The target is a STAS-like domain-containing protein from Paenibacillus.

Target sequence: MEIKIQNIVGDNCITREDGQKVYELIFPLLQRKDVVTLDFNNIGVFTSPFLNSAIGPLFKDFSREELREQLLFVNINSVGKSLMKIVIENSSRYYSDEKFRKVHDDILSENEDDGEEN

Starting nanobody, numbered sequentially along the chain: DVQLVESGGGVVQPGGSLRLSCVASGYVSSINRVGWYRQAPGKEREKVAHILDSGSTNYADSAKGRFTISRDESKNTVYLQMNSLRPEDTAAYYCRALDEWGFDEYWGQGTLVTVSS

Modelled complex:
Amino acid sequence: MEIKIQNIVGDNCITREDGQKVYELIFPLLQRKDVVTLDFNNIGVFTSPFLNSAIGPLFKDFSREELREQLLFVNINSVGKSLMKIVIENSSRYYSDEKFRKVHDDILSENEDDGEEN
Amino acid sequence: DVQLVESGGGVVQPGGSLRLSCVASGYVSSINRVGWYRQAPGKEREKVAHILDSGSTNYADSAKGRFTISRDESKNTVYLQMNSLRPEDTAAYYCRALDEWGFDEYWGQGTLVTVSS
Repeated sequence: MEIKIQNIVGDNCITREDGQKVYELIFPLLQRKDVVTLDFNNIGVFTSPFLNSAIGPLFKDFSREELREQLLFVNINSVGKSLMKIVIENSSRYYSDEKFRKVHDDILSENEDDGEEN
Repeated sequence: DVQLVESGGGVVQPGGSLRLSCVASGYVSSINRVGWYRQAPGKEREKVAHILDSGSTNYADSAKGRFTISRDESKNTVYLQMNSLRPEDTAAYYCRALDEWGFDEYWGQGTLVTVSS
């Protein structure tokens, strides 16, 4: 499945809201085990809020290994590539720690409720 | 600075078989995924199959049950075994290599497959 990002957000990947549109589009495709290719051709500007909103939350429900097999980022410029690498690394670590704490809390169950970790 | 060279194309009758090879050279340690794509005259290029560094494979519906992608790491070579060939398989076949997440992409120059009587 190939998705041209310009058709969804226009020429620039800037806002958290536009990032969430991308997230909501690709999440069900990933659930059905589709290989999803995000095509960033003609995108000039990238921001961390956009990429964190679009990609970061995927690590809550999919492992890094699952995403490595199903998700590709093509035609992305050098700034976007650098930011995406950071987002992937930070999100992978954050949600890996959250999953561990969530499983531990579920086993103990009932009377304690921890906030999300950064 | 990864180079891909395809070979093994040719003319074959319907029902025949061909084995395509894609030999990679240069900085090959960065490659995470190798795939075969094809483009018939007047049509868009389409995926046929890919293989990951983990060994996991993926096939387009048109290839399932007839084509097999495999890898020989000792020769830096990825193969596409094509069986039960049909006239609609006639196309230029291209090897594509990607690093992790698809950030860097490499293409071969292609090898021609013609299926006709």

All the structures and binding effects described here are predicted by computation, and none has been measured in a lab.

## Candidate 1: G102D

With G102D in the nanobody's CDR3, predicted binding is weaker. The glycine only grazes the target's strand at L72, F73 and V74, and the aspartate finds no lasting partner there. Instead the pose shifts. The binder's D99 and D104 form salt bridges with target K85, but its L52 and S56 lose hold of target E69, and its R33 loses a hydrogen bond to the backbone of target R68. There may be little room for a side chain this close to the strand. The starting design remains the incumbent.

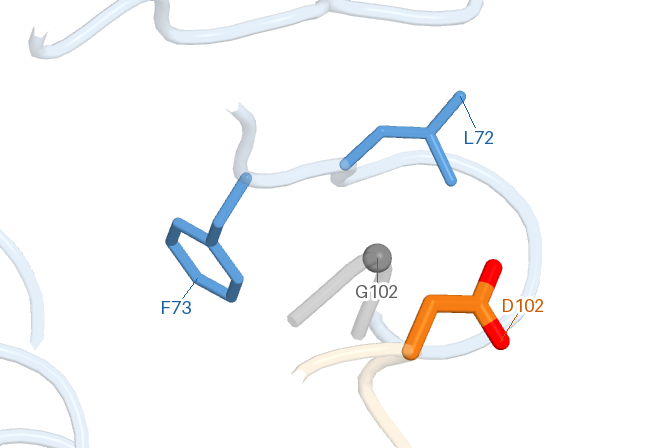
G102D near target L72 and F73, with the old side chain in gray, the new one in orange and target residues in blue. Dashes in these pictures mark polar contacts in a single prediction; the text counts only contacts that most of the models share.

## Candidate 2: R33F + D53W

Predicted affinity falls with R33F + D53W. In CDR1, R33 lies against target L72 and hydrogen-bonds to the backbone of R68 and E69, while phenylalanine keeps only the packing. In CDR2, D53 gives up a salt bridge with target R68 for a tryptophan that rests against it. Neighboring binder residues pick up hydrogen bonds, but this charged patch seems to prefer its original polar partners. Either swap could be responsible, and neither is kept.

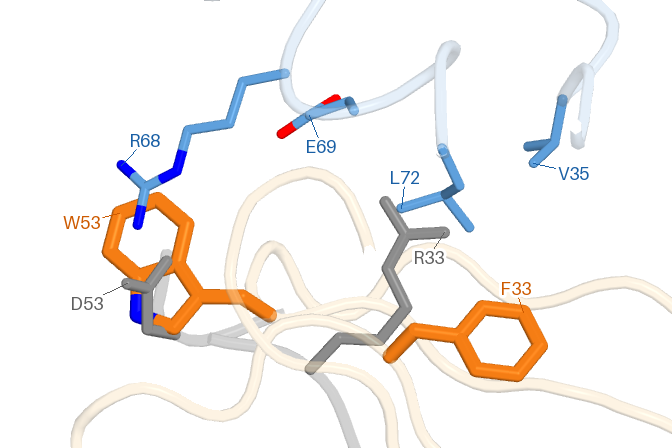
R33F + D53W beside target V35, R68, E69 and L72.

## Candidate 3: G102T

G102T makes the nanobody much less likely to bind, by the model. Where glycine skims the target's L72–V74 strand, threonine leaves the complex without a reliable pose. Both a charged and a neutral replacement have now cost something, which suggests that CDR3 needs glycine's small size or backbone freedom here.

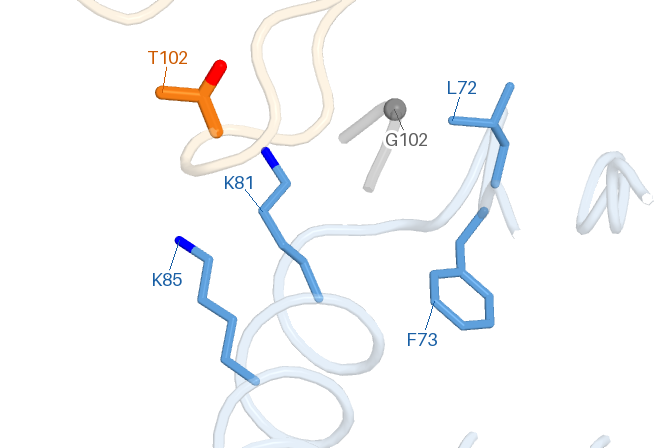
G102T laid onto the incumbent's pose, with target L72, F73, K81 and K85.

## Candidate 4: F103W

The CDR3 swap F103W is predicted to destabilize the complex severely. The binder's F103 nestles between the target's strand and a helix, against F73, I76, M84 and the long side chains of K81 and K85. With tryptophan, the model cannot place the nanobody with confidence. The larger ring may be an awkward match for this hydrophobic pocket.

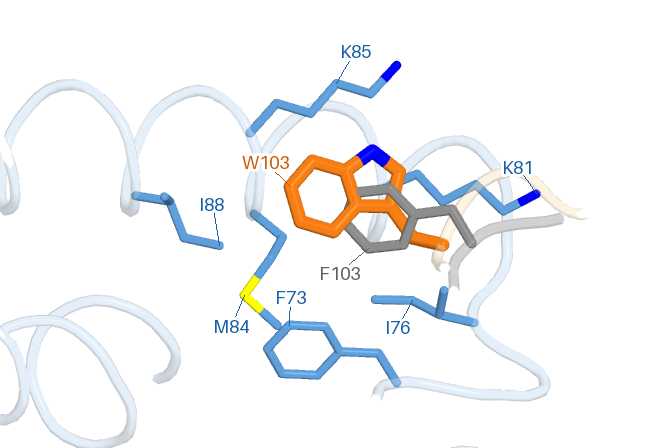
F103W among target F73, I76, K81, M84, K85 and I88.

## Candidate 5: L98F

Predicted affinity rises with L98F, also in CDR3. Leucine and phenylalanine both sit against target L72, and the only other change noted is a lost hydrogen bond from binder S56 to target E69. The contacts don't account for the gain, though a broad ring could cover this hydrophobic stretch of strand more fully. This candidate becomes the incumbent.

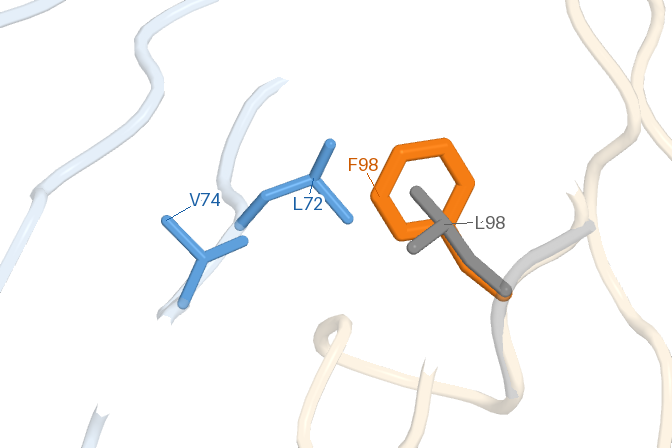
L98F next to target L72 and V74.

## Candidate 6: E105D

E105D, near the end of CDR3, gives stronger predicted binding. The swap keeps the negative charge and shortens the side chain by one carbon. Both residues merely brush target V74 and N75, so no new contact explains the result. The incumbent now carries L98F + E105D.

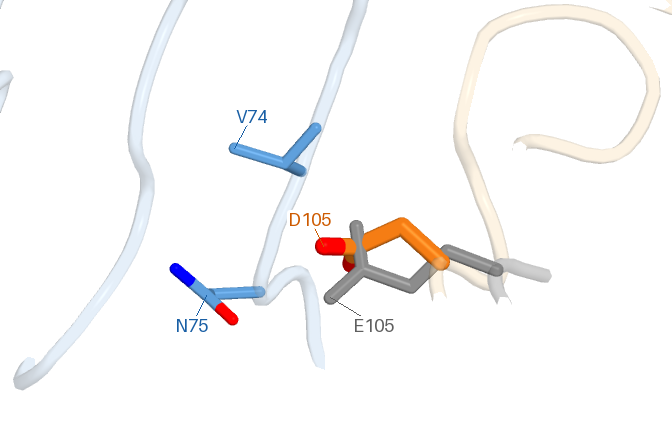
E105D near target V74 and N75.

## Candidate 7: L52Q

With L52Q in CDR2, predicted binding is far weaker. The leucine leans on target E69, and the glutamine version has no dependable pose. A polar residue might seem a natural neighbor for glutamate, but glutamate also has a nonpolar stem, and covering it may be leucine's job. L52 stays.

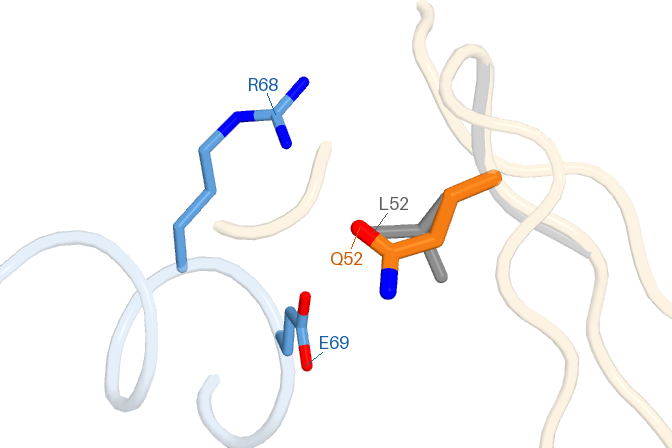
L52Q laid onto the incumbent's pose, with target R68 and E69.

## Candidate 8: R96A + F103V

Predicted affinity falls steeply with R96A + F103V. In the incumbent, the binder's R96 forms a salt bridge with target E2, and its F103 lies against target F73, K81, M84 and K85. These CDR3 swaps remove the charge from one and much of the bulk from the other, and no convincing pose emerges. The pair doesn't reveal which loss matters more.

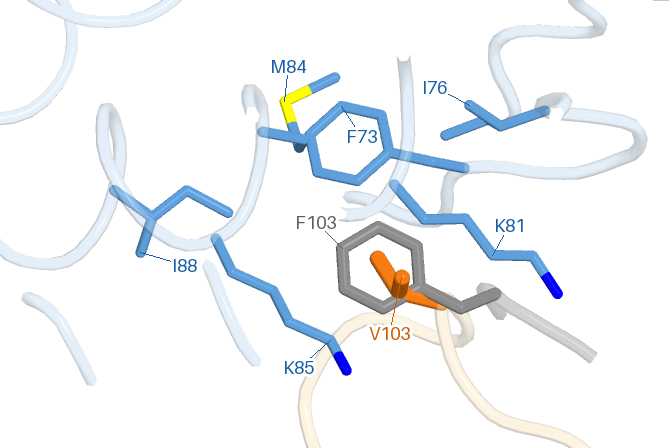
F103V, one of the two swaps, among target F73, I76, K81, M84, K85 and I88.

## Candidate 9: R96Y

R96Y on its own is predicted to destabilize the complex greatly. The salt bridge to target E2 disappears, and tyrosine makes no steady contact in its place. Since this swap is isolated, it shows that the model values the arginine, probably for a positive charge that can reach the glutamate.

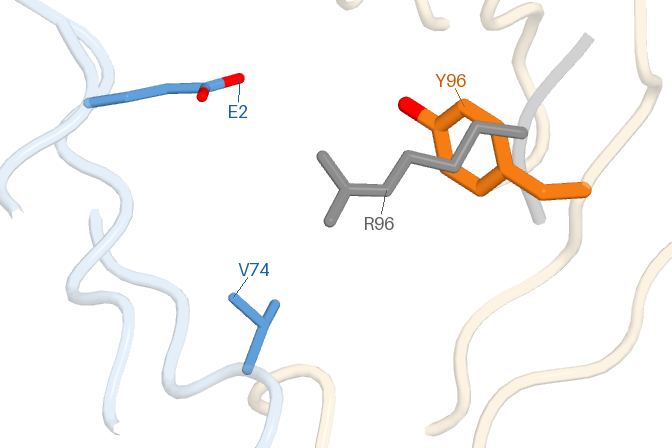
R96Y near target E2 and V74.

## Candidate 10: W101Y

By the model, W101Y in CDR3 leaves the nanobody far less likely to bind. The tryptophan is wedged among target L67, R68, F73 and I88, and its backbone hydrogen-bonds to that of F73. Tyrosine sits elsewhere, against target K85, I88 and E89, with a hydrogen bond to E89.

The binder's G102 takes over the backbone bond, while salt bridges from binder D53 to target R68 and from binder D104 to target K81 are lost. Tryptophan's double ring appears to anchor the loop in a way that the smaller, more polar tyrosine cannot.

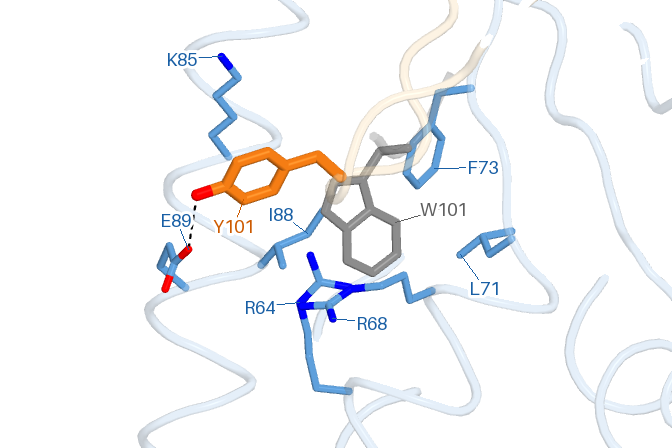
W101Y with target R64, R68, L71, F73, K85, I88 and E89.

## Candidate 11: D105Y

D105Y leaves predicted binding about the same. Aspartate hardly reaches target V74 and N75, whereas tyrosine lies against both and hydrogen-bonds to N75. However, the binder's F98, which also touches V74 in the incumbent, loses that contact. The gain and the loss may cancel out, and the incumbent keeps D105.

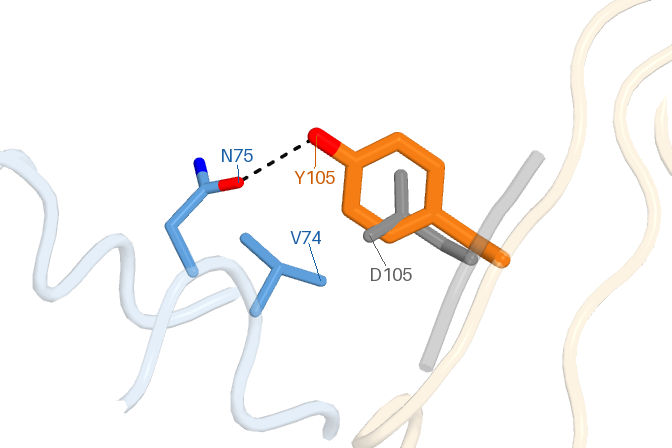
D105Y beside target V74 and N75.

## Candidate 12: F103R

Predicted binding is much weaker with F103R. The ring that rests on target F73, K81, M84 and K85 gives way to a positive side chain, and the model settles on no trustworthy pose. Arginine is probably doubly unsuited to a pocket that is hydrophobic and flanked by lysines.

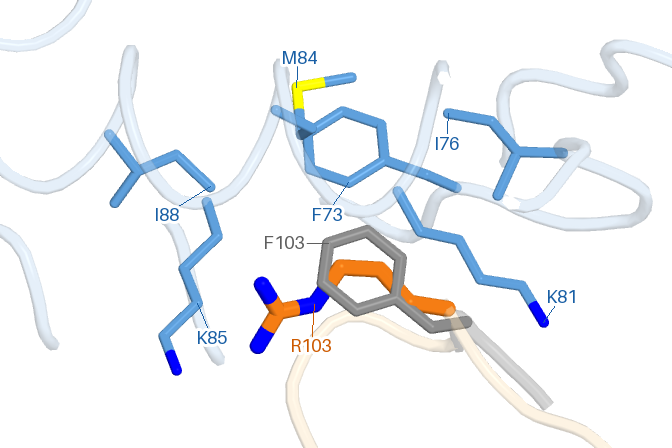
F103R among target F73, I76, K81, M84, K85 and I88.

## Candidate 13: F103L

F103L lowers predicted affinity, though less than the earlier candidates that changed this position. Leucine still touches target F73, M84 and K85, but no longer K81. Staying hydrophobic and moderately sized seems to preserve much of the fit, with phenylalanine filling the space better. F103 stays.

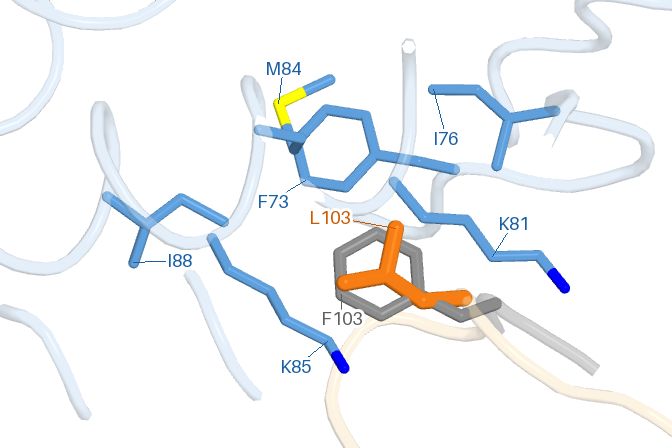
F103L among target F73, I76, K81, M84, K85 and I88.

## Candidate 14: H50I + D105W

Together, H50I + D105W bring a large drop in predicted affinity. In CDR2, H50 rests on V35 in a target loop, a contact that isoleucine fails to maintain. Tryptophan at binder position 105 only skims target V74 and N75, as aspartate does. A hydrogen bond appears from binder S54 to target E69 without rescuing the design. Losing the histidine's contact is a plausible cause, but the tryptophan could contribute too.

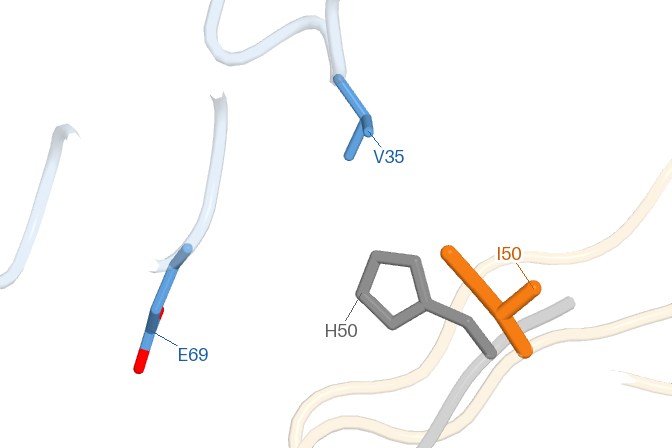
H50I, one of the two swaps, near target V35 and E69.

## Candidate 15: F103W + D105E

The pair F103W + D105E is predicted to destabilize the complex substantially. This time the tryptophan does find a place, touching target I76 and I88 as well as phenylalanine's partners F73, K81, M84 and K85. Glutamate loses even aspartate's light touch on target V74 and N75. The binder's S54 gains hydrogen bonds to target E69, but its H50 leaves target V35 and its D104 loses the salt bridge to target K81.

Touching more of the pocket need not mean fitting it better. In earlier single-swap comparisons, the model also preferred F over W at 103 and D over E at 105.

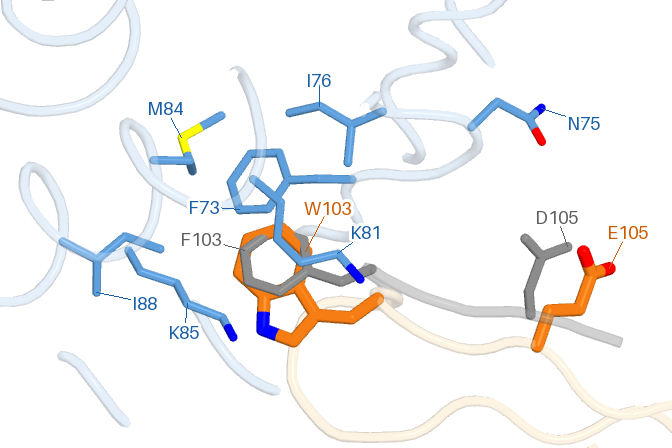
F103W + D105E with target F73, N75, I76, K81, M84, K85 and I88.

## Candidate 16: R33T

With R33T, the nanobody is much less likely to bind, according to the model. Arginine stretches across target L72 to hydrogen-bond with the backbone of R68 and E69, and the threonine version yields no credible pose. Threonine is probably too short for either job. Phenylalanine at least kept the L72 contact in candidate 2, but only arginine has supplied both packing and hydrogen bonds.

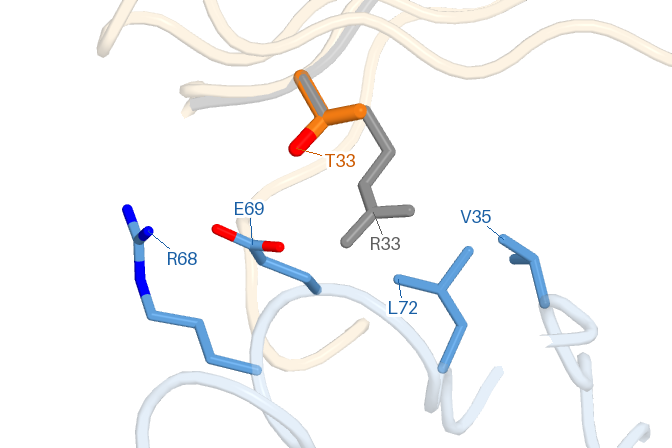
R33T laid onto the incumbent's pose, with target V35, R68, E69 and L72.

## Candidate 17: S56R + E100D

Predicted binding is stronger with S56R + E100D. In the incumbent, CDR2's S56 has only slight contact with target E69, and CDR3's E100 with target R68, although E100 formed a salt bridge there in the starting design. Now R56 makes a salt bridge with E69, and D100 makes one with R68.

Meeting these adjacent, oppositely charged helix residues with complementary charges likely explains the gain, though neither swap is tested alone. Both join L98F + E105D in the new incumbent.

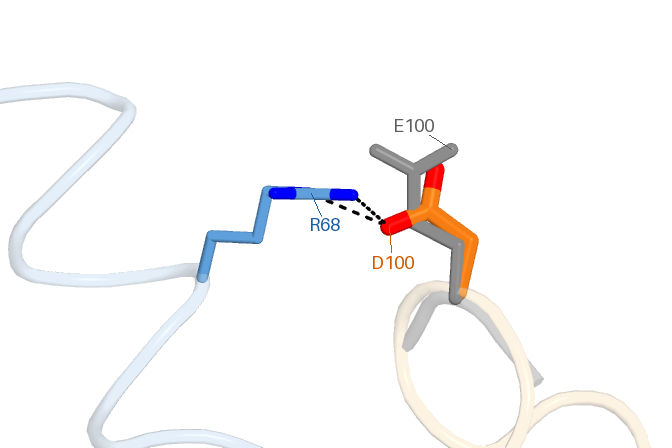
E100D, one of the two swaps, beside target R68.

## Candidate 18: R56I + F98S

R56I + F98S sends predicted affinity sharply down. Isoleucine still touches target E69 but cannot form arginine's salt bridge, and serine loses the ring's packing on target L72 and V74. The binder's R33 also drops its hydrogen bond to the backbone of target E69, and its H50 slips off target V35. CDR3 picks up contacts with target R64, R68 and K81, which apparently don't compensate. The blame can't be divided between the swaps, and both are discarded.

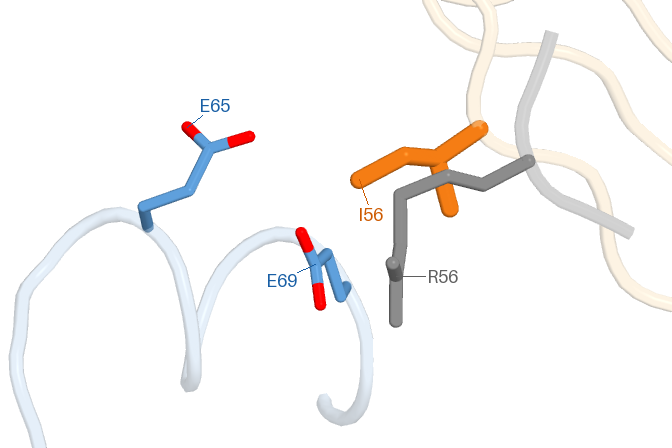
R56I, one of the two swaps, near target E65 and E69.

## Candidate 19: W101Y

Tried on the current incumbent, W101Y again makes predicted binding far weaker. Tyrosine abandons tryptophan's contacts with target L67, R68 and F73 and sits by K85, I88 and E89, while binder G102 inherits the backbone bond to F73. The pose shifts as well. The binder's R96 pairs with target E69, and its R33 loses target R68, E69 and L72. A similar result in two backgrounds supports the view that W101 holds the interface in position.

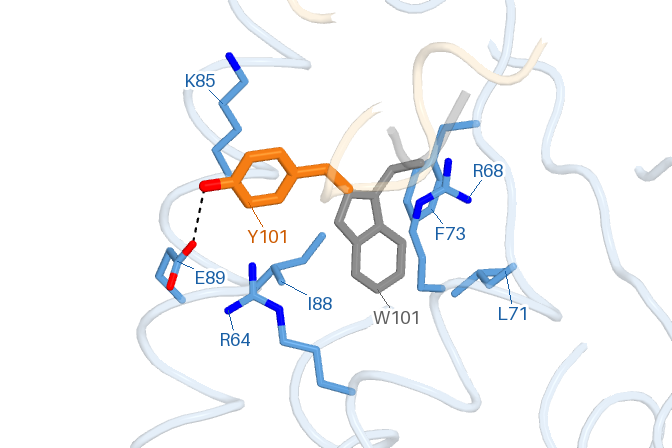
W101Y with target R64, R68, L71, F73, K85, I88 and E89.

## What this target wants

The best design overall is candidate 17, which carries S56R + L98F + E100D + E105D. Its predicted binding is much stronger than the starting nanobody's, and its interface is modelled with confidence.

Final sequence: DVQLVESGGGVVQPGGSLRLSCVASGYVSSINRVGWYRQAPGKEREKVAHILDSGRTNYADSAKGRFTISRDESKNTVYLQMNSLRPEDTAAYYCRAFDDWGFDDYWGQGTLVTVSS

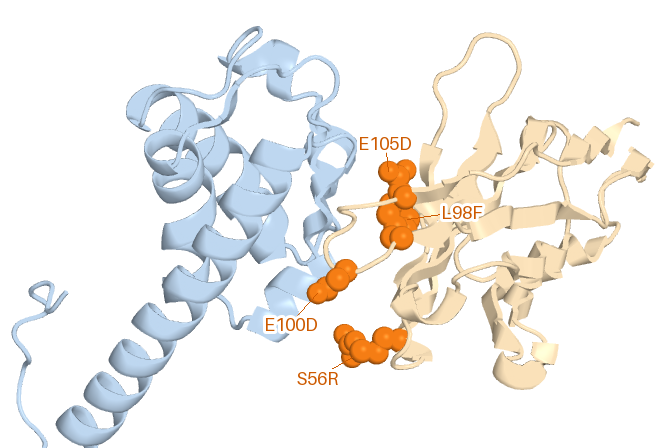
The final complex, with the target in pale blue, the binder in pale orange and the side chains that differ from the start as orange spheres.

The predictions favor an aromatic core in CDR3. The binder's W101 fits among target L67, R68, F73 and I88 and pairs with the F73 backbone. Its F103 fills the pocket by target F73, K81, M84 and K85, and its F98 covers target L72 and V74. Between W101 and F103, glycine does better than either replacement tried.

Around that core, the model favors complementary charges: binder R96 with target E2, R56 with E69, D100 with R68, and D104 with K81. The support is most direct for R96, since R56 and D100 arrive together and D104 is never swapped. The binder's R33 adds hydrogen bonds to the target's backbone, its L52 shields target E69, and its H50 rests on target V35. At binder position 105, aspartate beats glutamate and tyrosine adds no net benefit.

The predictions argue against adding a side chain at binder position 102, shrinking W101, changing the size or charge of F103, making L52 polar, or giving up the arginines at 33 and 96. They reward side chains that fit while leaving the existing anchors in place, and extra contacts alone are no guarantee of that.